The binder covers a patch of strands and loops where positively charged side chains lie among hydrophobic ones. This surface belongs to the signal recognition particle 19 kDa protein of a Candidatus Bathyarchaeota archaeon. All structures and outcomes here are computed predictions, untested by experiment.

Target sequence: MREKRIIIWPKYFDSNYSISEGRKISRQFALKNVRAEEIHNASLELGLKIELRMNAAHPRHPWEKSGMILVEKSQVKRKMLMKIAEKIRENRELRKPAEKK

Starting binder, a helical design of 93 residues: MEKEIEKLFDEESEDIVEAYKEMLESDYYKKIKMKDKKERKEALKFAEELYKSKSLEELKNSKLYKKFKKNEKKLKKIVELLLNGLKIILGVN

Structure prediction before any mutation:
């Protein structure tokens, strides 16, 4: 029996999409224009067992090869998504000047 | 046909079935590839049963499979649709 893996599409985290359009986390925690590479890097930093498929597309828009991530399920899916989103946000913050005034 | 169906088994069913649902609800499928709403509903039901099943043998014993088996042309069309969708999902040619 194969190990269970979940599929993570960039739109799961993207604030440009409504929940009905495929977003999986609340807009408060979502980010604009999330890329598969960002999900991949965040997942690696969290120690998750992953596989990146850059040529993958969501079959609703097969011409848009956004990529996706296969992740071995290690906890409840929504908790995994939230941890990934938080890490992506942290990584984006590290790329900015630290100005909190 | 069973050989083709074996290619469809995957460990994570929720995300794949959801993706098939979104594909079948797209304008491309509704207006071009599969205009018949009943056919789209049947394709989605078959995908749900397939990814719920742990093996081809379990699928073949299901009530839904036995019903669809009576119309092999329809079953073949559904299987081909799901195989093409899976190639897109997994990023293979």
């Amino acid at each position: 029996m194969r190990e269970k893996r979940i599929i993570i599409w960039p739109k799961y985290f993207d604030s440009n999409y409504s929940i009905s359009e495929g977003r999986k986390i609340s807009r408060q925690f979502a980010l604009k224009n999330v890329r598969a590479e960002e999900i991949h890097n965040a997942s690696l930093e969290l120690g998750l067992k992953i596989e990146l498929r850059m040529n993958a597309a969501h079959p609703r828009h097969p011409w848009e090869k956004s990529g996706m991530i296969l992740v071995e399920k290690s906890q409840v899916k929504r908790k995994m998504l939230m941890k990934i989103a938080e890490k992506i946000r942290e990584n984006r913050e590290l790329r900015k000047p630290a100005e909190k005034k | 046909m069973e050989k083709e169906i074996e290619k469809l088994f995957d460990e994570e069913s929720e995300d794949i079935v959801e993706a098939y649902k979104e594909m079948l609800e797209s304008d491309y499928y509704k207006k071009i590839k599969m205009k018949d709403k009943k056919e789209r509903k049947e394709a989605l039901k078959f995908a749900e049963e397939l990814y719920k099943s742990k093996s081809l043998e379990e699928l073949k014993n299901s009530k839904l499979y036995k019903k669809f088996k009576k119309n092999e042309k329809k079953l073949k069309k559904i299987v081909e649709l799901l195989l093409n969708g899976l190639k897109i999902i997994l990023g293979v040619n």

Each mutant is made from the best design so far, the incumbent, and compared with it. Changes are always in the binder.

Ile16, in helix 2, grazes target Ile7. After Ile16Ser, is the binder predicted to bind more or less avidly?

Result: Less avidly, it seems. No reliable pose emerges. With so little direct contact to lose, isoleucine may matter mainly for supporting the binder's own structure.

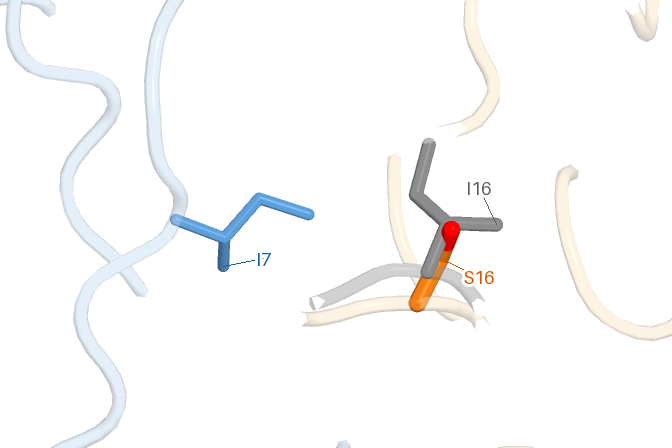
Ile16Ser beside target Ile7, with the old side chain gray, the new one orange and the target's residues blue. Dashes in these pictures mark polar contacts in a single prediction; the description keeps to bonds found in a majority of the models.

Loop residue Ser26 rests against target Arg60, and Leu90 in helix 7 hydrogen-bonds through its backbone to target Arg53. Does Ser26Asp + Leu90Ser lose predicted affinity?

Result: Yes, a great deal. The model cannot place the binder with confidence, and either change could be responsible.

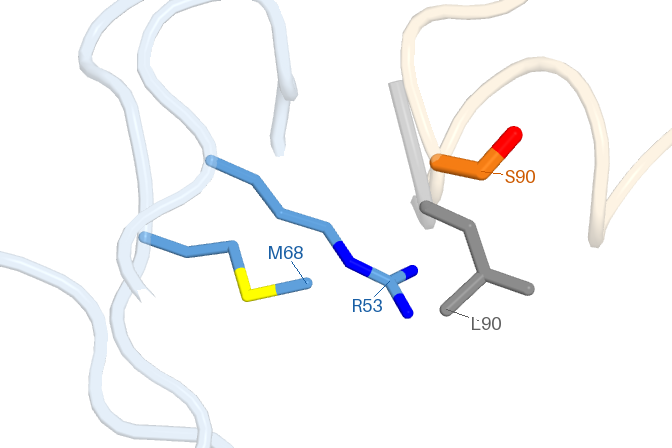
Leu90Ser with target Arg53 and Met68.

Ala19 in helix 2 packs against target Pro59, and loop residue Lys54 against target Met1. What is the expected effect of Ala19Lys + Lys54Asp?

Result: It is expected to diminish binding sharply, leaving no trustworthy pose. Lysine may be unwelcome near a hydrophobic patch bordered by positive charges, but its effect is not isolated.

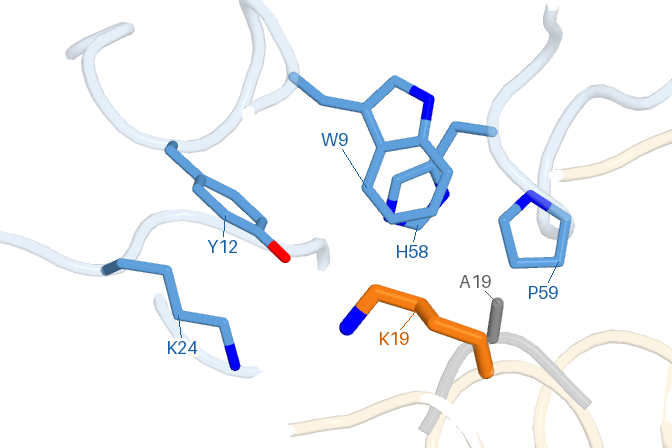
Ala19Lys with target Trp9, Tyr12, Lys24, His58 and Pro59.

Loop residue Glu11 only brushes target Arg2 and Arg5. After Glu11Tyr, does the modelled binder attach better than before?

Result: Yes, much better, and this mutant becomes the incumbent. Tyr11 packs against target Glu3, probably suiting that spot because it offers a broad ring and no negative charge. Binder Glu12 gains a salt bridge to target Arg53, despite approaching target Glu51, and binder Tyr28 meets target Pro62. Binder Ala19 and Glu22 lose their packing on target Pro59 and His58, respectively.

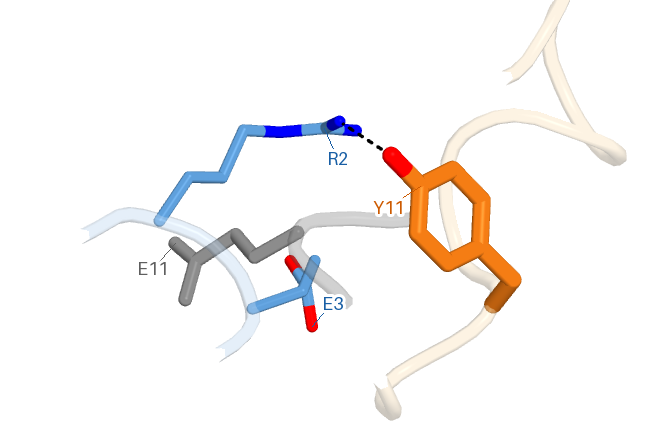
Glu11Tyr with target Arg2 and Glu3, the old binder laid onto the new pose.

Asp15 in helix 2 packs against target Ile6 and Ile7, hydrogen-bonds to the latter's backbone and forms a salt bridge with target Lys77. Ile88 in helix 7 shares a backbone hydrogen bond with target Ala57 and packs against it and Pro62. True or false: Asp15Ile + Ile88Val is predicted to bind less tightly than the incumbent.

Result: True, far less tightly, with no dependable pose. Isoleucine cannot make aspartate's polar interactions, a likely cost, though the smaller Val88 may contribute.

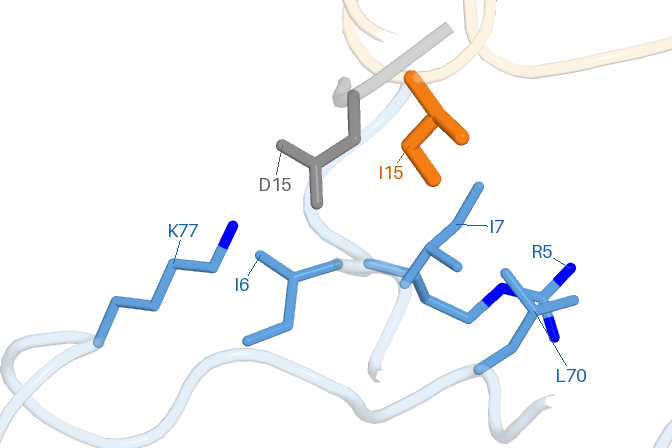
Asp15Ile with target Ile6, Ile7 and Lys77, the mutant laid onto the earlier pose.

Ile16 still only skims target Ile7. After Ile16Leu, is predicted binding more or less avid?

Result: Less avid, it seems. Leu16 does pack against target Ile7, but the pose shifts and binder Glu12 loses its salt bridges to target Arg5 and Arg53. Since serine also fares worse, isoleucine's particular shape may help position this segment.

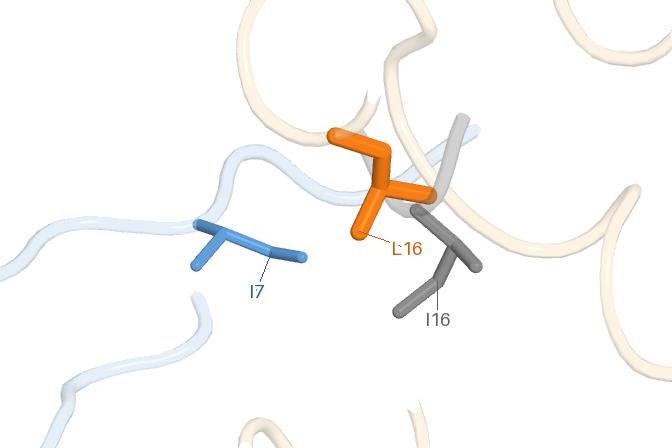
Ile16Leu beside target Ile7.

Loop residue Ser13 hydrogen-bonds to the backbone of target Arg5 and packs against target Ile7. Does Ser13Gln lose affinity in the model?

Result: Yes, heavily. Gln13 merely grazes target Lys4, the binder shifts, and its Glu12 salt bridges disappear. Glutamine is probably too long to bond with a backbone lying so close.

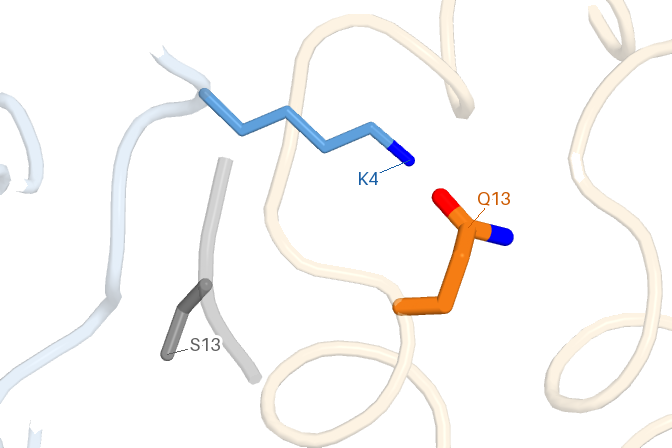
Ser13Gln with target Lys4, the old binder laid onto the new pose.

In helix 7, Ile88 holds target Ala57 and Pro62, while Ile89 lies against target Trp9 and Pro59. What is the expected effect of Ile88Leu + Ile89Val?

Result: Essentially none is expected, and the incumbent stays. Both replacements keep the same contacts, including the backbone bond to target Ala57, suggesting that this hydrophobic surface tolerates modest reshaping.

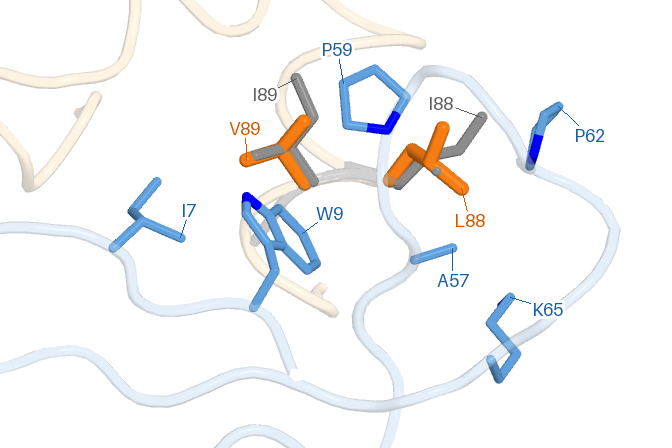
Ile88Leu + Ile89Val with target Trp9, Ala57, Pro59 and Pro62.

Ser26 sits in a loop against target Arg60. After Ser26Val, is the binder predicted to attach better?

Result: No, much less well. Val26 still touches target Arg60, and binder Glu18 gains a salt bridge to target Lys24, but those of binder Glu12 vanish. The local contacts do not explain so large a drop.

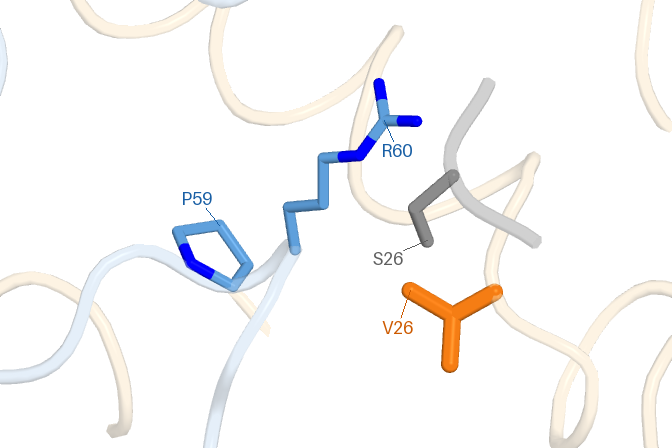
Ser26Val with target Pro59 and Arg60.

Ile88 and Leu90 make helix 7's backbone hydrogen bonds to target Ala57 and Arg53, respectively. True or false: Ile88Leu + Leu90Ile binds less tightly in the prediction.

Result: True, by a wide margin, and the pose becomes uncertain. Leu88 is tolerated alongside Val89, so suspicion falls on Ile90, whose branching near the backbone might disturb the helix end. This pairing cannot prove it.

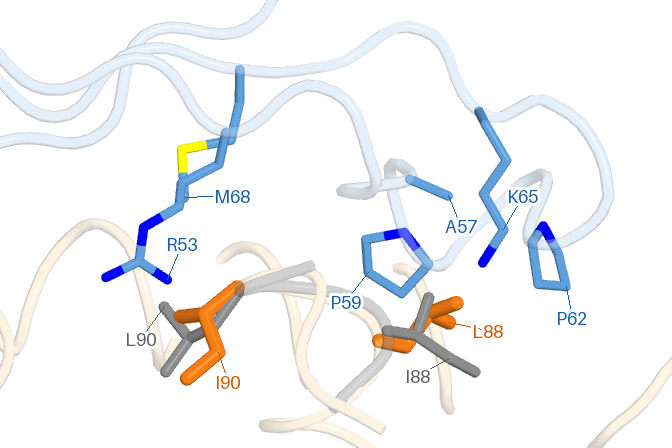
Ile88Leu + Leu90Ile with target Arg53, Ala57, Pro62 and Met68.

Loop residue Glu14 pairs backbones with target Arg5, packs against target Ile6 and forms a salt bridge with target Lys73. Val92, also in a loop, brushes target Arg53. After Glu14Met + Val92Leu, is modelled binding more or less avid?

Result: Less avid, it seems. Neither new residue keeps a steady hold on the target, and binder Glu12 loses its salt bridges. Glu14 has more to lose, making its removal the likelier cause.

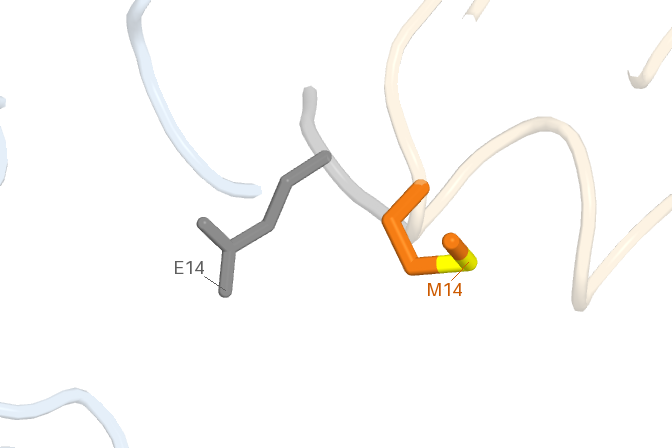
Glu14Met, the old binder laid onto the new pose, with no target residue close enough to draw.

Asp15 links helix 2 to target Lys77 and the backbone of target Ile7. Does Asp15Asn lose predicted affinity?

Result: Yes, severely, and no convincing pose remains. Asparagine is similar in size but neutral. Together with the Ile15 mutant, this suggests that the negative charge is essential here.

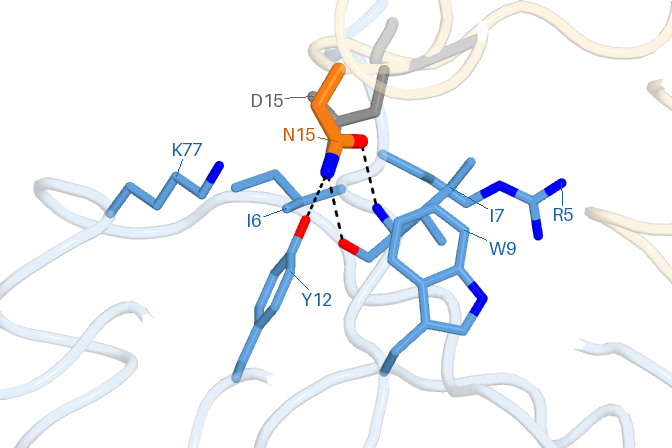
Asp15Asn with target Ile6, Ile7, Tyr12 and Lys77.

Leu90 bonds to target Arg53 through its backbone, and Val92 just reaches the same residue. What is the expected effect of Leu90Trp + Val92Gln?

Result: It is expected to diminish binding. Trp90 keeps the bond and adds packing against target Arg53, Met68 and Leu70, while Gln92 makes no lasting contact. Binder Glu12 again loses its salt bridges, possibly because the bulky ring crowds their surroundings, though neither change is isolated.

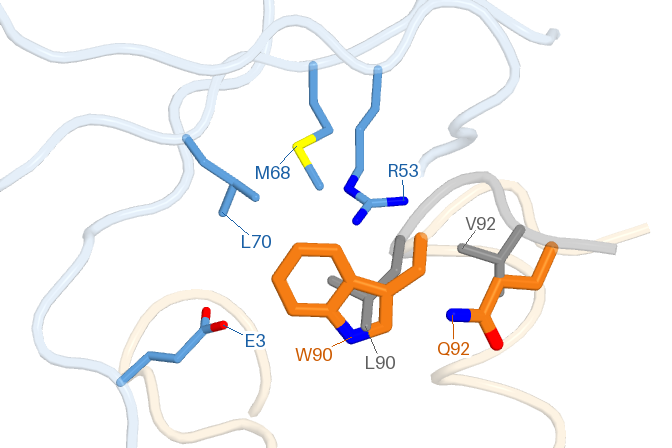
Leu90Trp + Val92Gln with target Glu3, Arg53, Met68 and Leu70.

Ala19 now makes only glancing contact with target Pro59, and Leu86 in helix 7 has no steady target partner. After Ala19Met + Leu86Gln, does the model have the binder attaching better?

Result: Yes, far better, and both changes join the incumbent. Met19 packs against target Trp9 and Pro59, while Gln86 stays out of contact. Binder Glu22 regains target His58 and binder Glu25 forms a salt bridge with target Arg60, although binder Tyr28 and Ile89 give up some packing. Methionine plausibly fills hydrophobic space that alanine leaves open, without the charge of the earlier lysine, but Gln86 could help indirectly.

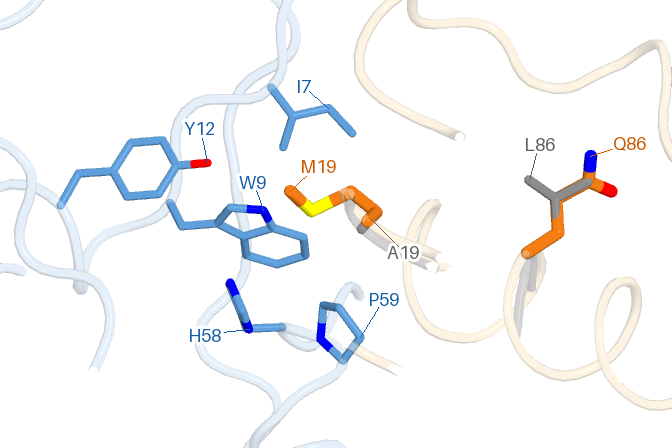
Ala19Met + Leu86Gln with target Ile7, Trp9, Tyr12, His58 and Pro59.

Glu22 in helix 2 packs against target His58 and forms a salt bridge with target Arg60. True or false: Glu22Asn is predicted to bind less tightly than the incumbent.

Result: True, much less tightly, with no settled pose. Asparagine probably lacks both the reach and the charge to hold the arginine.

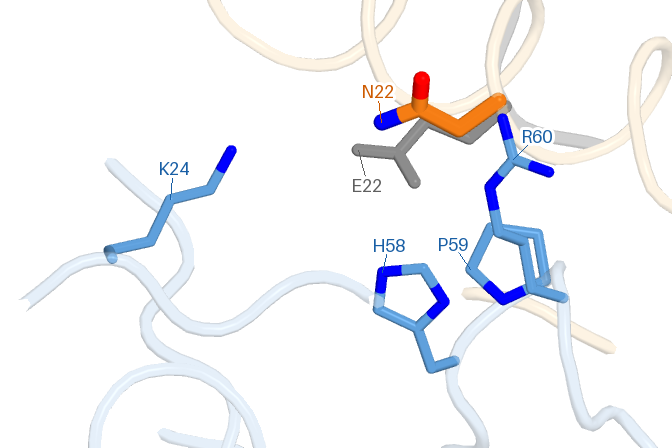
Glu22Asn with target His58, Pro59 and Arg60, the mutant laid onto the earlier pose.

Gly91, in the loop after helix 7, lightly touches target Asn55 and Ala56. After Gly91Leu, is predicted binding more or less avid?

Result: Far less avid, it seems. Leu91 only brushes target Arg53, and binder Ile88 loses its backbone bond and packing at target Ala57 and Pro62. Glycine may permit a tight turn or close approach that leucine prevents.

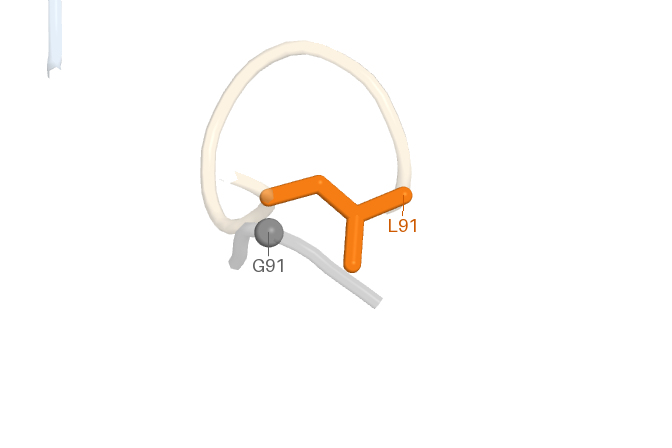
Gly91Leu, the old binder laid onto the new pose, with no target residue close enough to draw.

Leu90 contributes its backbone bond to target Arg53. Does Leu90Tyr lose affinity in the model?

Result: Yes, predicted affinity falls. The bond survives and binder Glu12 adds a backbone bond to target Arg5, so the contacts leave the loss unexplained.

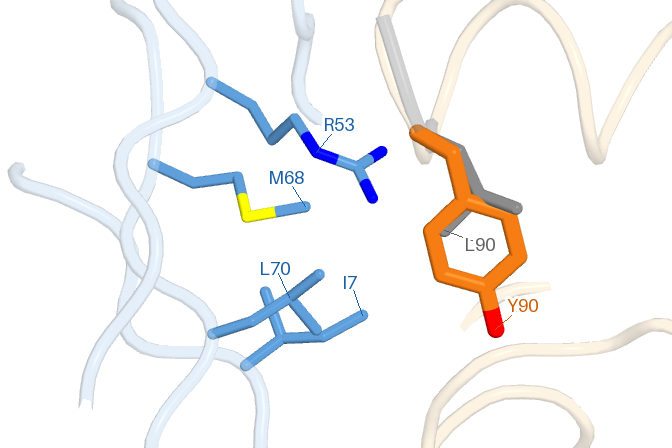
Leu90Tyr with target Ile7, Arg53, Met68 and Leu70.

The best design overall carries Glu11Tyr + Ala19Met + Leu86Gln. It is predicted to bind far better than the starting design, with a confidently modelled interface.

Its sequence: MEKEIEKLFDYESEDIVEMYKEMLESDYYKKIKMKDKKERKEALKFAEELYKSKSLEELKNSKLYKKFKKNEKKLKKIVELLLNGQKIILGVN

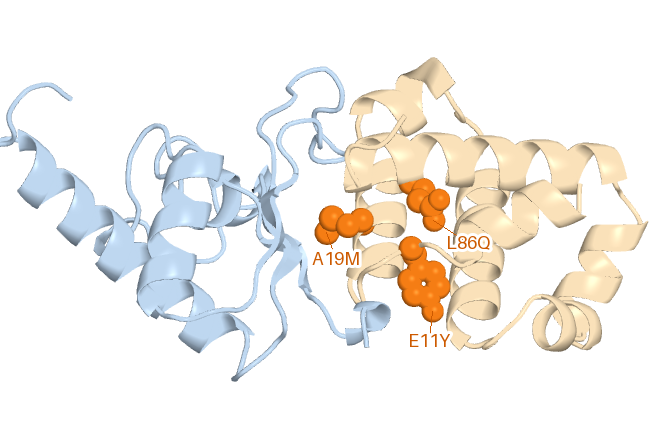
The whole final complex, target pale blue and binder pale orange, with side chains that differ from the start as orange spheres.

Against this target, the predictions favor acidic binder residues facing its positive charges: Asp15 at Lys77, Glu14 at Lys73, Glu12 at Arg5 and Arg53, and Glu22 and Glu25 at Arg60. The evidence is clearest for Asp15 and Glu22. They also favor an aromatic ring at binder position 11 against target Glu3, a small hydrogen-bonding Ser13, and a long, uncharged Met19, tested only with Gln86, over target Trp9 and Pro59.

Helix 7 needs its backbone bonds to target Ala57 and Arg53, with aliphatic side chains at 88 and 89, where some variation is tolerated. Binder Ile16, Ser26, Leu90 and Gly91 are best retained, since every mutant replacing them fares worse. The predictions argue against neutralizing the key acids, enlarging the small residues at 13, 26 and 91, and adding local packing at the expense of the Glu12 salt bridges.